Nanobody mutations against archaeal Nmd3

The nanobody covers a surface where a helix lies beside lysine-rich strands, with neighboring loops at the edge. This surface belongs to an archaeal Nmd3 N-terminal domain-containing protein. All structures and binding effects here are predictions from evaluating modelled interfaces, not measurements.

Target sequence: MAELTVPHSDYFEGVLQLRGGTDEIRTWIVKRVKKDGKALITKIKKVRNGHDFYFSDQHYLQSFGKKLKQTFPGVLKASRKLHTQHRVTSKILYRVNVLFKPIPFRKEQIITLRGDKVKLLAFGQTAQIQYEKSGKKKNISLEQLMTARS

Starting nanobody sequence: QVQLVESGGSLVQPGGSLRLSCAASGRTDSISQMGWFRQAPGKEREFVAAILIGFGYTNYADSAKGRFTLSRDNTKNTVYLQMNSLKPDDTAVYYCAASETVTLELWGGDIDYWGQGTQVTVSS

Backbone model:
């Protein structure tokens, strides 16, 4: 197993923006990155509704985001922004941002979706809900589920 | 501001044990990491162990693994360093450290708050 060189804490190529989440998810992120041994999290910042994880390798971060979504149900969005132009080489440098919002609800939880009480029966890549009044079942996107109130 | 107060340093024989504690007070809600560094005479201050608040993750220096255990009292903003199987090489001033930012490997330069230190001496 190759040992990674530890970069300075200010070095990063991308940010995983976790919004929401649990101790389980945060612990999983740190342990998985260490286990994979392909990149480092050089620092973690606590923000109002989550944490920002600074990654040493942008390509690893992109693949890691996909694995994170496969492991925990949630909404994933990735983007790349121009960061700077290298002064010596004129090379354009980019930063990768991966936003992940895990589902904050539990199976069987009663939530309010667009004013209706619904029971969350299951979720994975989509969510299955049951309207309390009618008993009708429906599959909705995780993006729609994220608009619900508990 | 955050204040850190260490206690528990003393003289022990090789093979002995000590428990250090560090209590944080003040605006502790901004603290994301707490842990310990040490500085032996004539050496640079070095990382020992840190716990990431809000994570189930504790990081240890190679010299501490297997012998030292860092734990946190979730209700009191206090961390403890249980040191077992102490060696003369463990003789140092132990400093409690806290930061608003977590850095997993080389975080000495990112420390926001330091305690005054507690002396641990391991000798016969």
């Amino acid at each position: 197993m190759a040992e990674l060189t530890v970069p300075h804490s200010d070095y990063f190529e991308g940010v995983l923006q976790l919004r929401g989440g649990t101790d389980e998810i945060r612990t999983w992120i740190v342990k998985r990155v260490k286990k994979d041994g392909k990149a480092l999290i050089t620092k973690i910042k606590k923000v109002r509704n989550g944490h920002d994880f600074y990654f040493s390798d942008q390509h690893y971060l992109q693949s890691f985001g996909k694995k994170l979504k496969q492991t925990f149900p949630g909404v994933l969005k990735a983007s790349r922004k121009l960061h700077t132009q290298h002064r010596v080489t004129s090379k354009i440098l980019y930063r990768v941002n991966v936003l992940f919002k895990p589902i904050p609800f539990r199976k069987e939880q009663i939530i309010t979706l667009r004013g209706d009480k619904v029971k969350l029966l299951a979720f994975g890549q989509t969510a299955q809900i049951q309207y309390e009044k009618s008993g009708k079942k429906k599959n909705i996107s995780l993006e729609q589920l994220m608009t619900a109130r508990s | 501001q955050v204040q850190l107060v260490e206690s528990g340093g003393s003289l022990v024989q090789p093979g002995g044990s000590l428990r250090l504690s560090c209590a944080a007070s003040g605006r502790t809600d901004s603290i994301s990491q707490m842990g310990w560094f040490r500085q032996a005479p004539g050496k640079e201050r070095e990382f020992v162990a840190a716990i990431l608040i809000g994570f189930g993750y504790t990081n240890y220096a190679d010299s501490a693994k297997g012998r030292f255990t860092l734990s946190r009292d979730n209700t009191k903003n206090t961390v403890y360093l249980q040191m077992n199987s102490l060696k003369p090489d463990d003789t140092a001033v132990y400093y409690c450290a806290a930061s608003e930012t977590v850095t997993l490997e080389l975080w000495g330069g990112d420390i926001d708050y330091w305690g005054q230190g507690t002396q641990v001496t391991v000798s016969s």

Numbering runs sequentially along each chain rather than following an antibody scheme. The nanobody's CDR2 loop lies mainly against the target helix spanning D23 to K34, while CDR3 follows the strand bearing K43 and I44. Every mutation is in the nanobody, and each trial is compared with the current lead, initially the starting design.

1. What happens with F55Y and G56R in CDR2? The pair is predicted to weaken binding and is set aside. In the lead, F55 nestles among target R26, V30, I44, H51 and F53, while the G56 backbone hydrogen-bonds to target T27. The variant has no reliable pose. A hydroxyl may suit that partly hydrophobic pocket poorly, or arginine may sit badly against the helix.

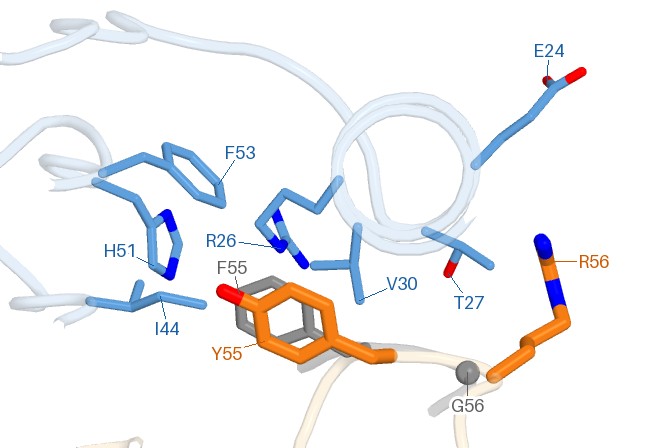
F55Y and G56R near target R26, T27, V30, I44 and F53, with old side chains in gray, new ones in orange and target residues in blue. In every panel, a dashed line is a polar contact in that particular model; a bond that most other predictions lack is treated as absent in the text.

2. How do T103Y and G109K in CDR3 fare? They are expected to enhance affinity, and the variant becomes the current lead. Tyrosine rests against target K43, as threonine did, and its ring may cover more of the lysine's hydrocarbon stem. Neither glycine nor lysine at 109 makes a lasting target contact, but the credit cannot be divided between the mutations.

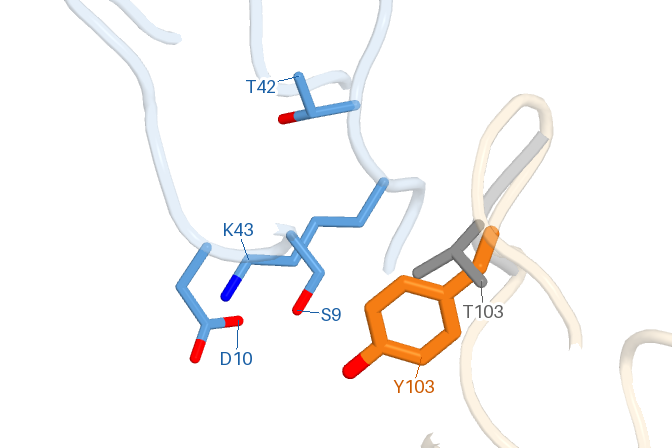
T103Y beside target S9, D10, T42 and K43.

3. What follows from T101D and V102I in CDR3? Binding is predicted to weaken sharply, so the lead stands. T101 lies against target K43, and V102 both touches target I44 and pairs with it through a backbone hydrogen bond. The variant cannot be placed reliably. Although aspartate might seem a natural partner for lysine, either its charge or the extra bulk at 102 could disturb this close fit.

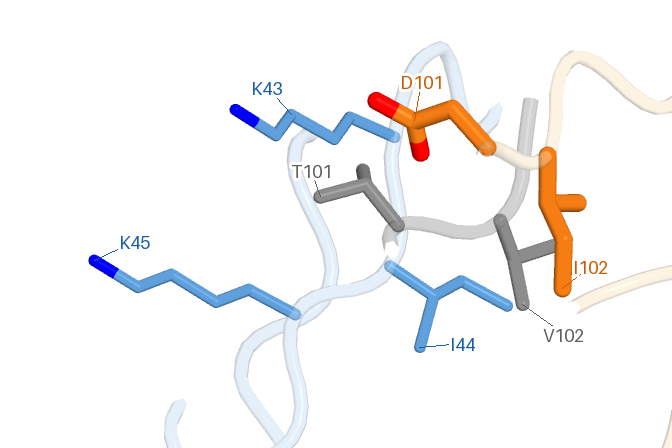
T101D and V102I near target K43, I44 and K45.

4. What about Y57L in CDR2 with V102P in CDR3? This variant underperforms badly in silico and is dropped. The lead's Y57 lies across target V30, K31 and K34, hydrogen-bonding to K34. Leucine lacks its ring and hydroxyl, while proline has no backbone NH and could disrupt pairing with target I44. Without a dependable pose, both explanations remain possible.

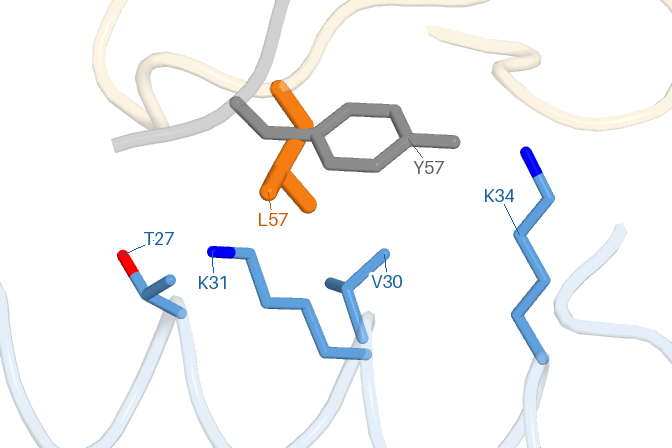
Y57L beside target T27, V30, K31 and K34.

5. How does the nanobody respond to S32W in CDR1 and Y57W in CDR2? It is predicted to bind far more weakly, and neither mutation is kept. S32 only grazes target K46, whereas Y57 sits against the helix. Two bulky tryptophans may crowd the interface, and the tyrosine hydroxyl that reached target K34 is gone, but no convincing pose emerges to confirm this.

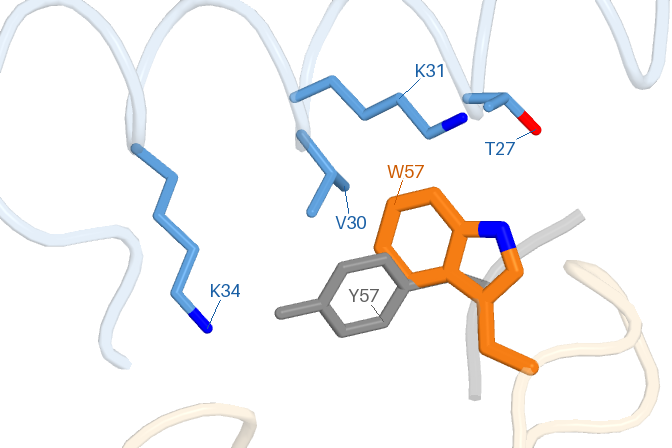
Y57W beside target T27, V30, K31 and K34.

6. What does V102I do alone? It outperforms the current lead in silico and is carried forward. Isoleucine preserves the backbone hydrogen bond and side-chain contact with target I44. Like valine, it branches at the beta carbon and favors strand geometry, and its extra carbon probably improves hydrophobic packing. This points to T101D as the liability in trial 3, at least in that combination.

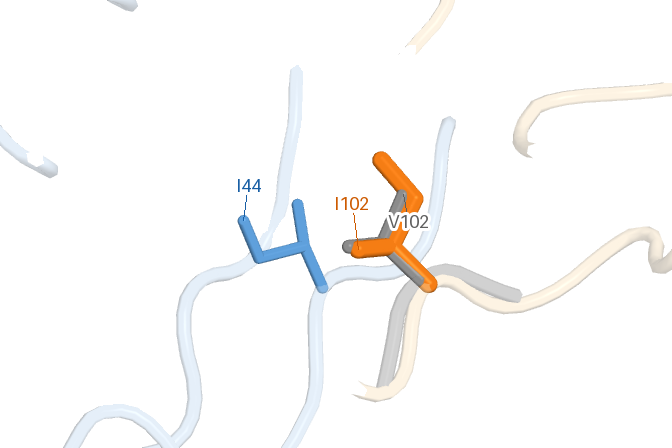
V102I next to target I44.

7. What is the effect of I102N at the same position? A large drop in affinity is expected, so isoleucine stays. Its hydrophobic contact and backbone pairing with target I44 give way to an uncertain pose. Asparagine is similar in size but polar and less inclined to form strands, suggesting that side-chain character matters even where the hydrogen bond comes from the backbone.

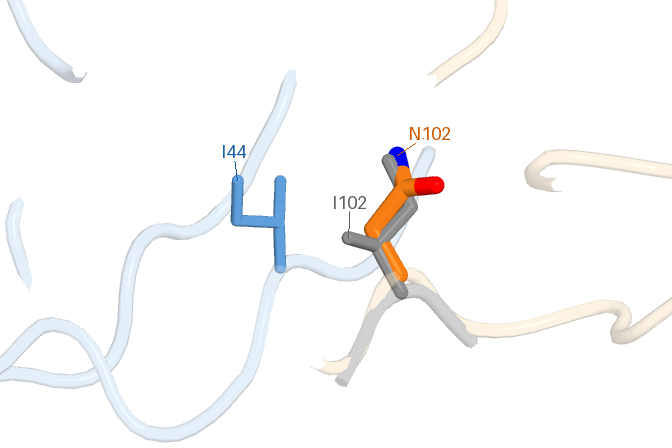
I102N next to target I44.

8. Where do F55S in CDR2 and L106I in CDR3 leave the design? It is predicted to bind much more weakly, and the lead is unchanged. In the lead, F55 fills its pocket between helix and strands, while L106 touches target S9. The variant yields no trustworthy pose. Shrinking phenylalanine to serine would leave the pocket largely empty, a likelier cause than exchanging leucine for its isomer.

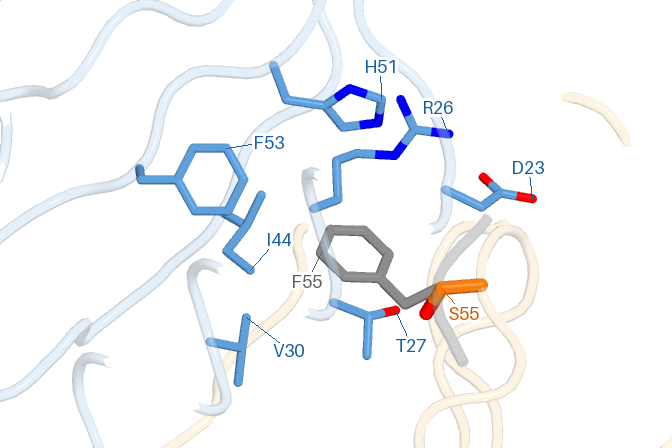
F55S among target R26, V30, I44, H51 and F53.

9. What comes of D29S in CDR1 and G56L in CDR2? Together they are predicted to strengthen binding, and both enter the current lead. Leucine keeps the backbone hydrogen bond to target T27 and adds side-chain contact with D23, E24 and T27. Position 29 skims target K46 before and after. Nanobody L104 picks up contact with target V30, while Y57 stops packing against K34. Fuller coverage of the helix is a plausible explanation, though D29S may contribute.

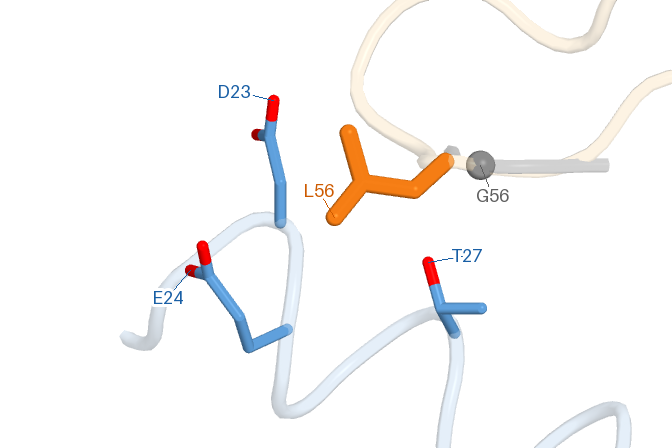
G56L beside target D23, E24 and T27.

10. How do Q33M in CDR1 and G54D in CDR2 compare? Predicted affinity is essentially unchanged, and they are not adopted. Position 33 makes no consistent contact either way. D54 retains glycine's backbone hydrogen bond to target R26, forms a salt bridge with K46 and touches H51, but also approaches negatively charged D23. Elsewhere, nanobody S29 and Y103 gain hydrogen bonds to target K46 and D10, respectively, and K109 replaces L106 against target S9. Repulsion and the cost of stripping water from aspartate may cancel the gains.

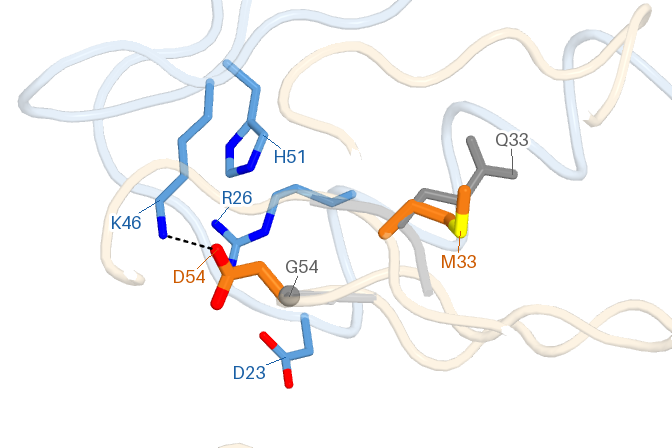
G54D and Q33M, with target D23, R26, K46 and H51.

11. What does L56M in CDR2 bring? It performs about equally in silico, so leucine remains. Methionine touches the same target residues, D23, E24 and T27, and keeps the backbone hydrogen bond to T27. This spot appears to accept either a branched or a flexible nonpolar side chain.

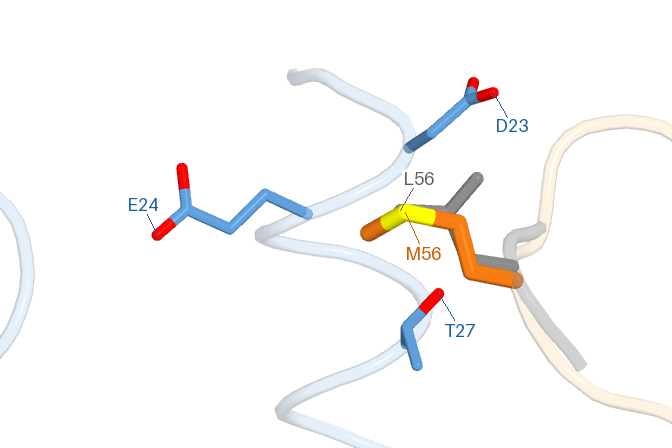
L56M beside target D23, E24 and T27.

12. What happens with L106N and G108R in CDR3? Little change in binding is expected, and the lead is retained. Asparagine loses leucine's contact with target S9, and position 108 has no persistent contact as glycine or arginine. The S9 contact therefore seems dispensable, which strengthens the suspicion that F55S drove the result in trial 8.

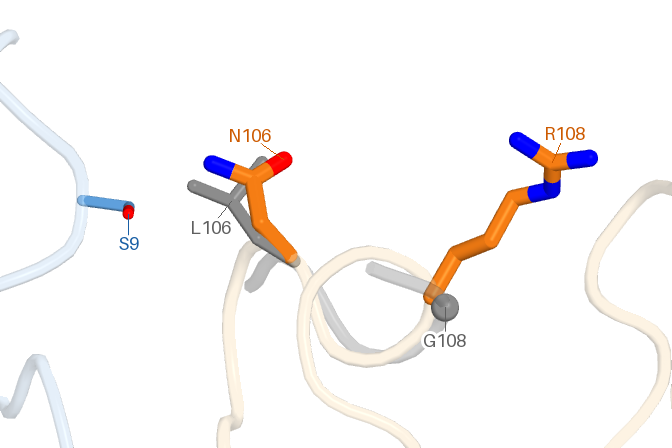
L106N and G108R, with target S9.

13. How do I102T and Y103Q in CDR3 perform? They are expected to reduce affinity greatly and are discarded. Threonine still pairs with and touches target I44, but offers less hydrophobic surface. Glutamine gives up tyrosine's contact with target K43 and merely brushes D10 and T42, while nanobody E105 loses contact with target L40. Backbone pairing apparently cannot compensate for poorer side-chain packing along this strand.

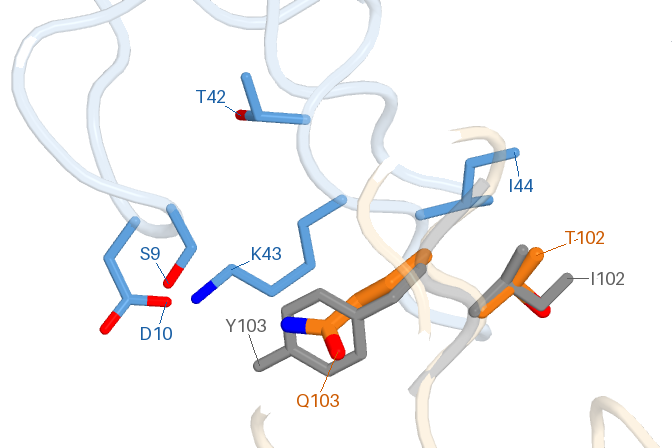
I102T and Y103Q near target D10, T42, K43 and I44.

14. What results from T101R and Y103F in CDR3? The variant is predicted to bind more weakly and is not kept. Phenylalanine maintains tyrosine's contact with target K43, but arginine replaces threonine's packing there with a positive charge close to K43 and K45. Nanobody E105 again loses target L40. Repulsion is a likely cause, though the missing tyrosine hydroxyl may matter. Together with trial 3, this suggests that 101 suits a small, neutral residue better than either charge.

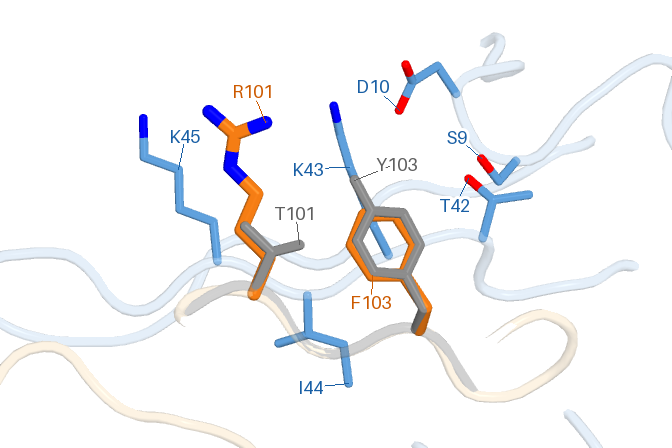
T101R and Y103F near target D10, K43 and K45.

15. What do F55R in CDR2 and I102T in CDR3 do together? They underperform by a wide margin in silico, leaving the lead in place. Both F55 and I102 lie against target I44 in the lead, and the variant has no credible pose. Arginine would bring positive charge into the pocket beside target R26, while threonine would make position 102 more polar. Either could be responsible.

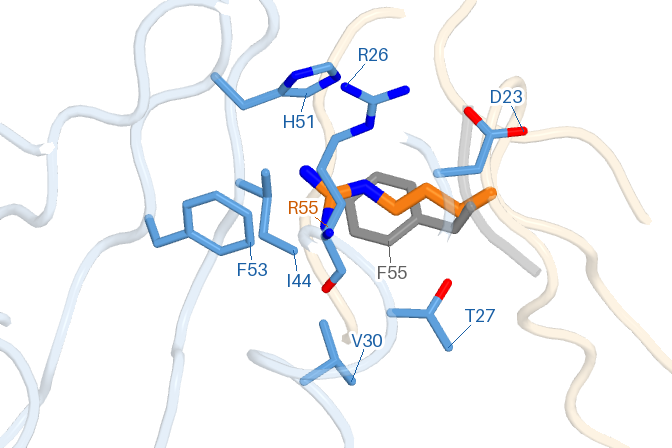
F55R, laid onto the earlier design's pose, among target R26, V30, I44, H51 and F53.

Which design comes out best? It is the lead from trial 9, carrying D29S, G56L, V102I, T103Y and G109K. It is predicted to bind far more tightly than the start, with a confidently modelled interface.

Final nanobody sequence: QVQLVESGGSLVQPGGSLRLSCAASGRTSSISQMGWFRQAPGKEREFVAAILIGFLYTNYADSAKGRFTLSRDNTKNTVYLQMNSLKPDDTAVYYCAASETIYLELWGKDIDYWGQGTQVTVSS

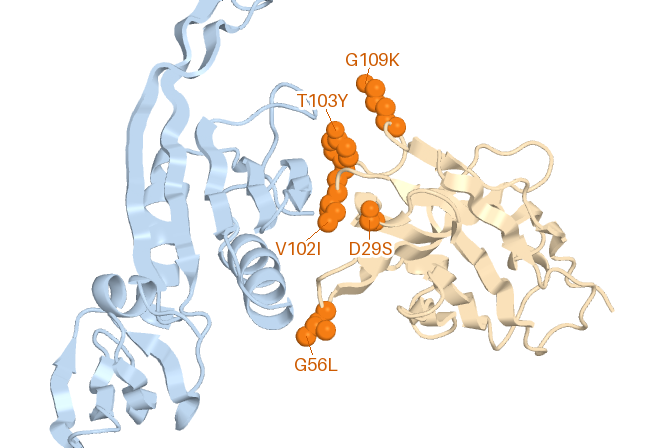
The whole final complex, with the target in pale blue, the nanobody in pale orange and side chains that differ from the start as orange spheres.

What does this target want from a binder? The predictions favor phenylalanine at nanobody position 55, filling the pocket around target V30, I44 and F53, and a beta-branched hydrophobe at 102, preferably isoleucine, paired with target I44. Along the helix, they favor backbone hydrogen bonds from 54 and 56, leucine or methionine at 56, and tyrosine at 57. Target K43 is best matched by small, neutral threonine at 101 and an aromatic ring, preferably tyrosine, at 103. Nanobody L104 adds hydrophobic contact with target V30 and I41, while 106 and 108 appear tolerant.

The predictions disfavor polar residues or proline at 102, replacing F55 or Y57, and either charge at 101, although most of this evidence comes from paired mutations. Despite the target's many lysines, close packing and preserved backbone pairing look more useful than added charge.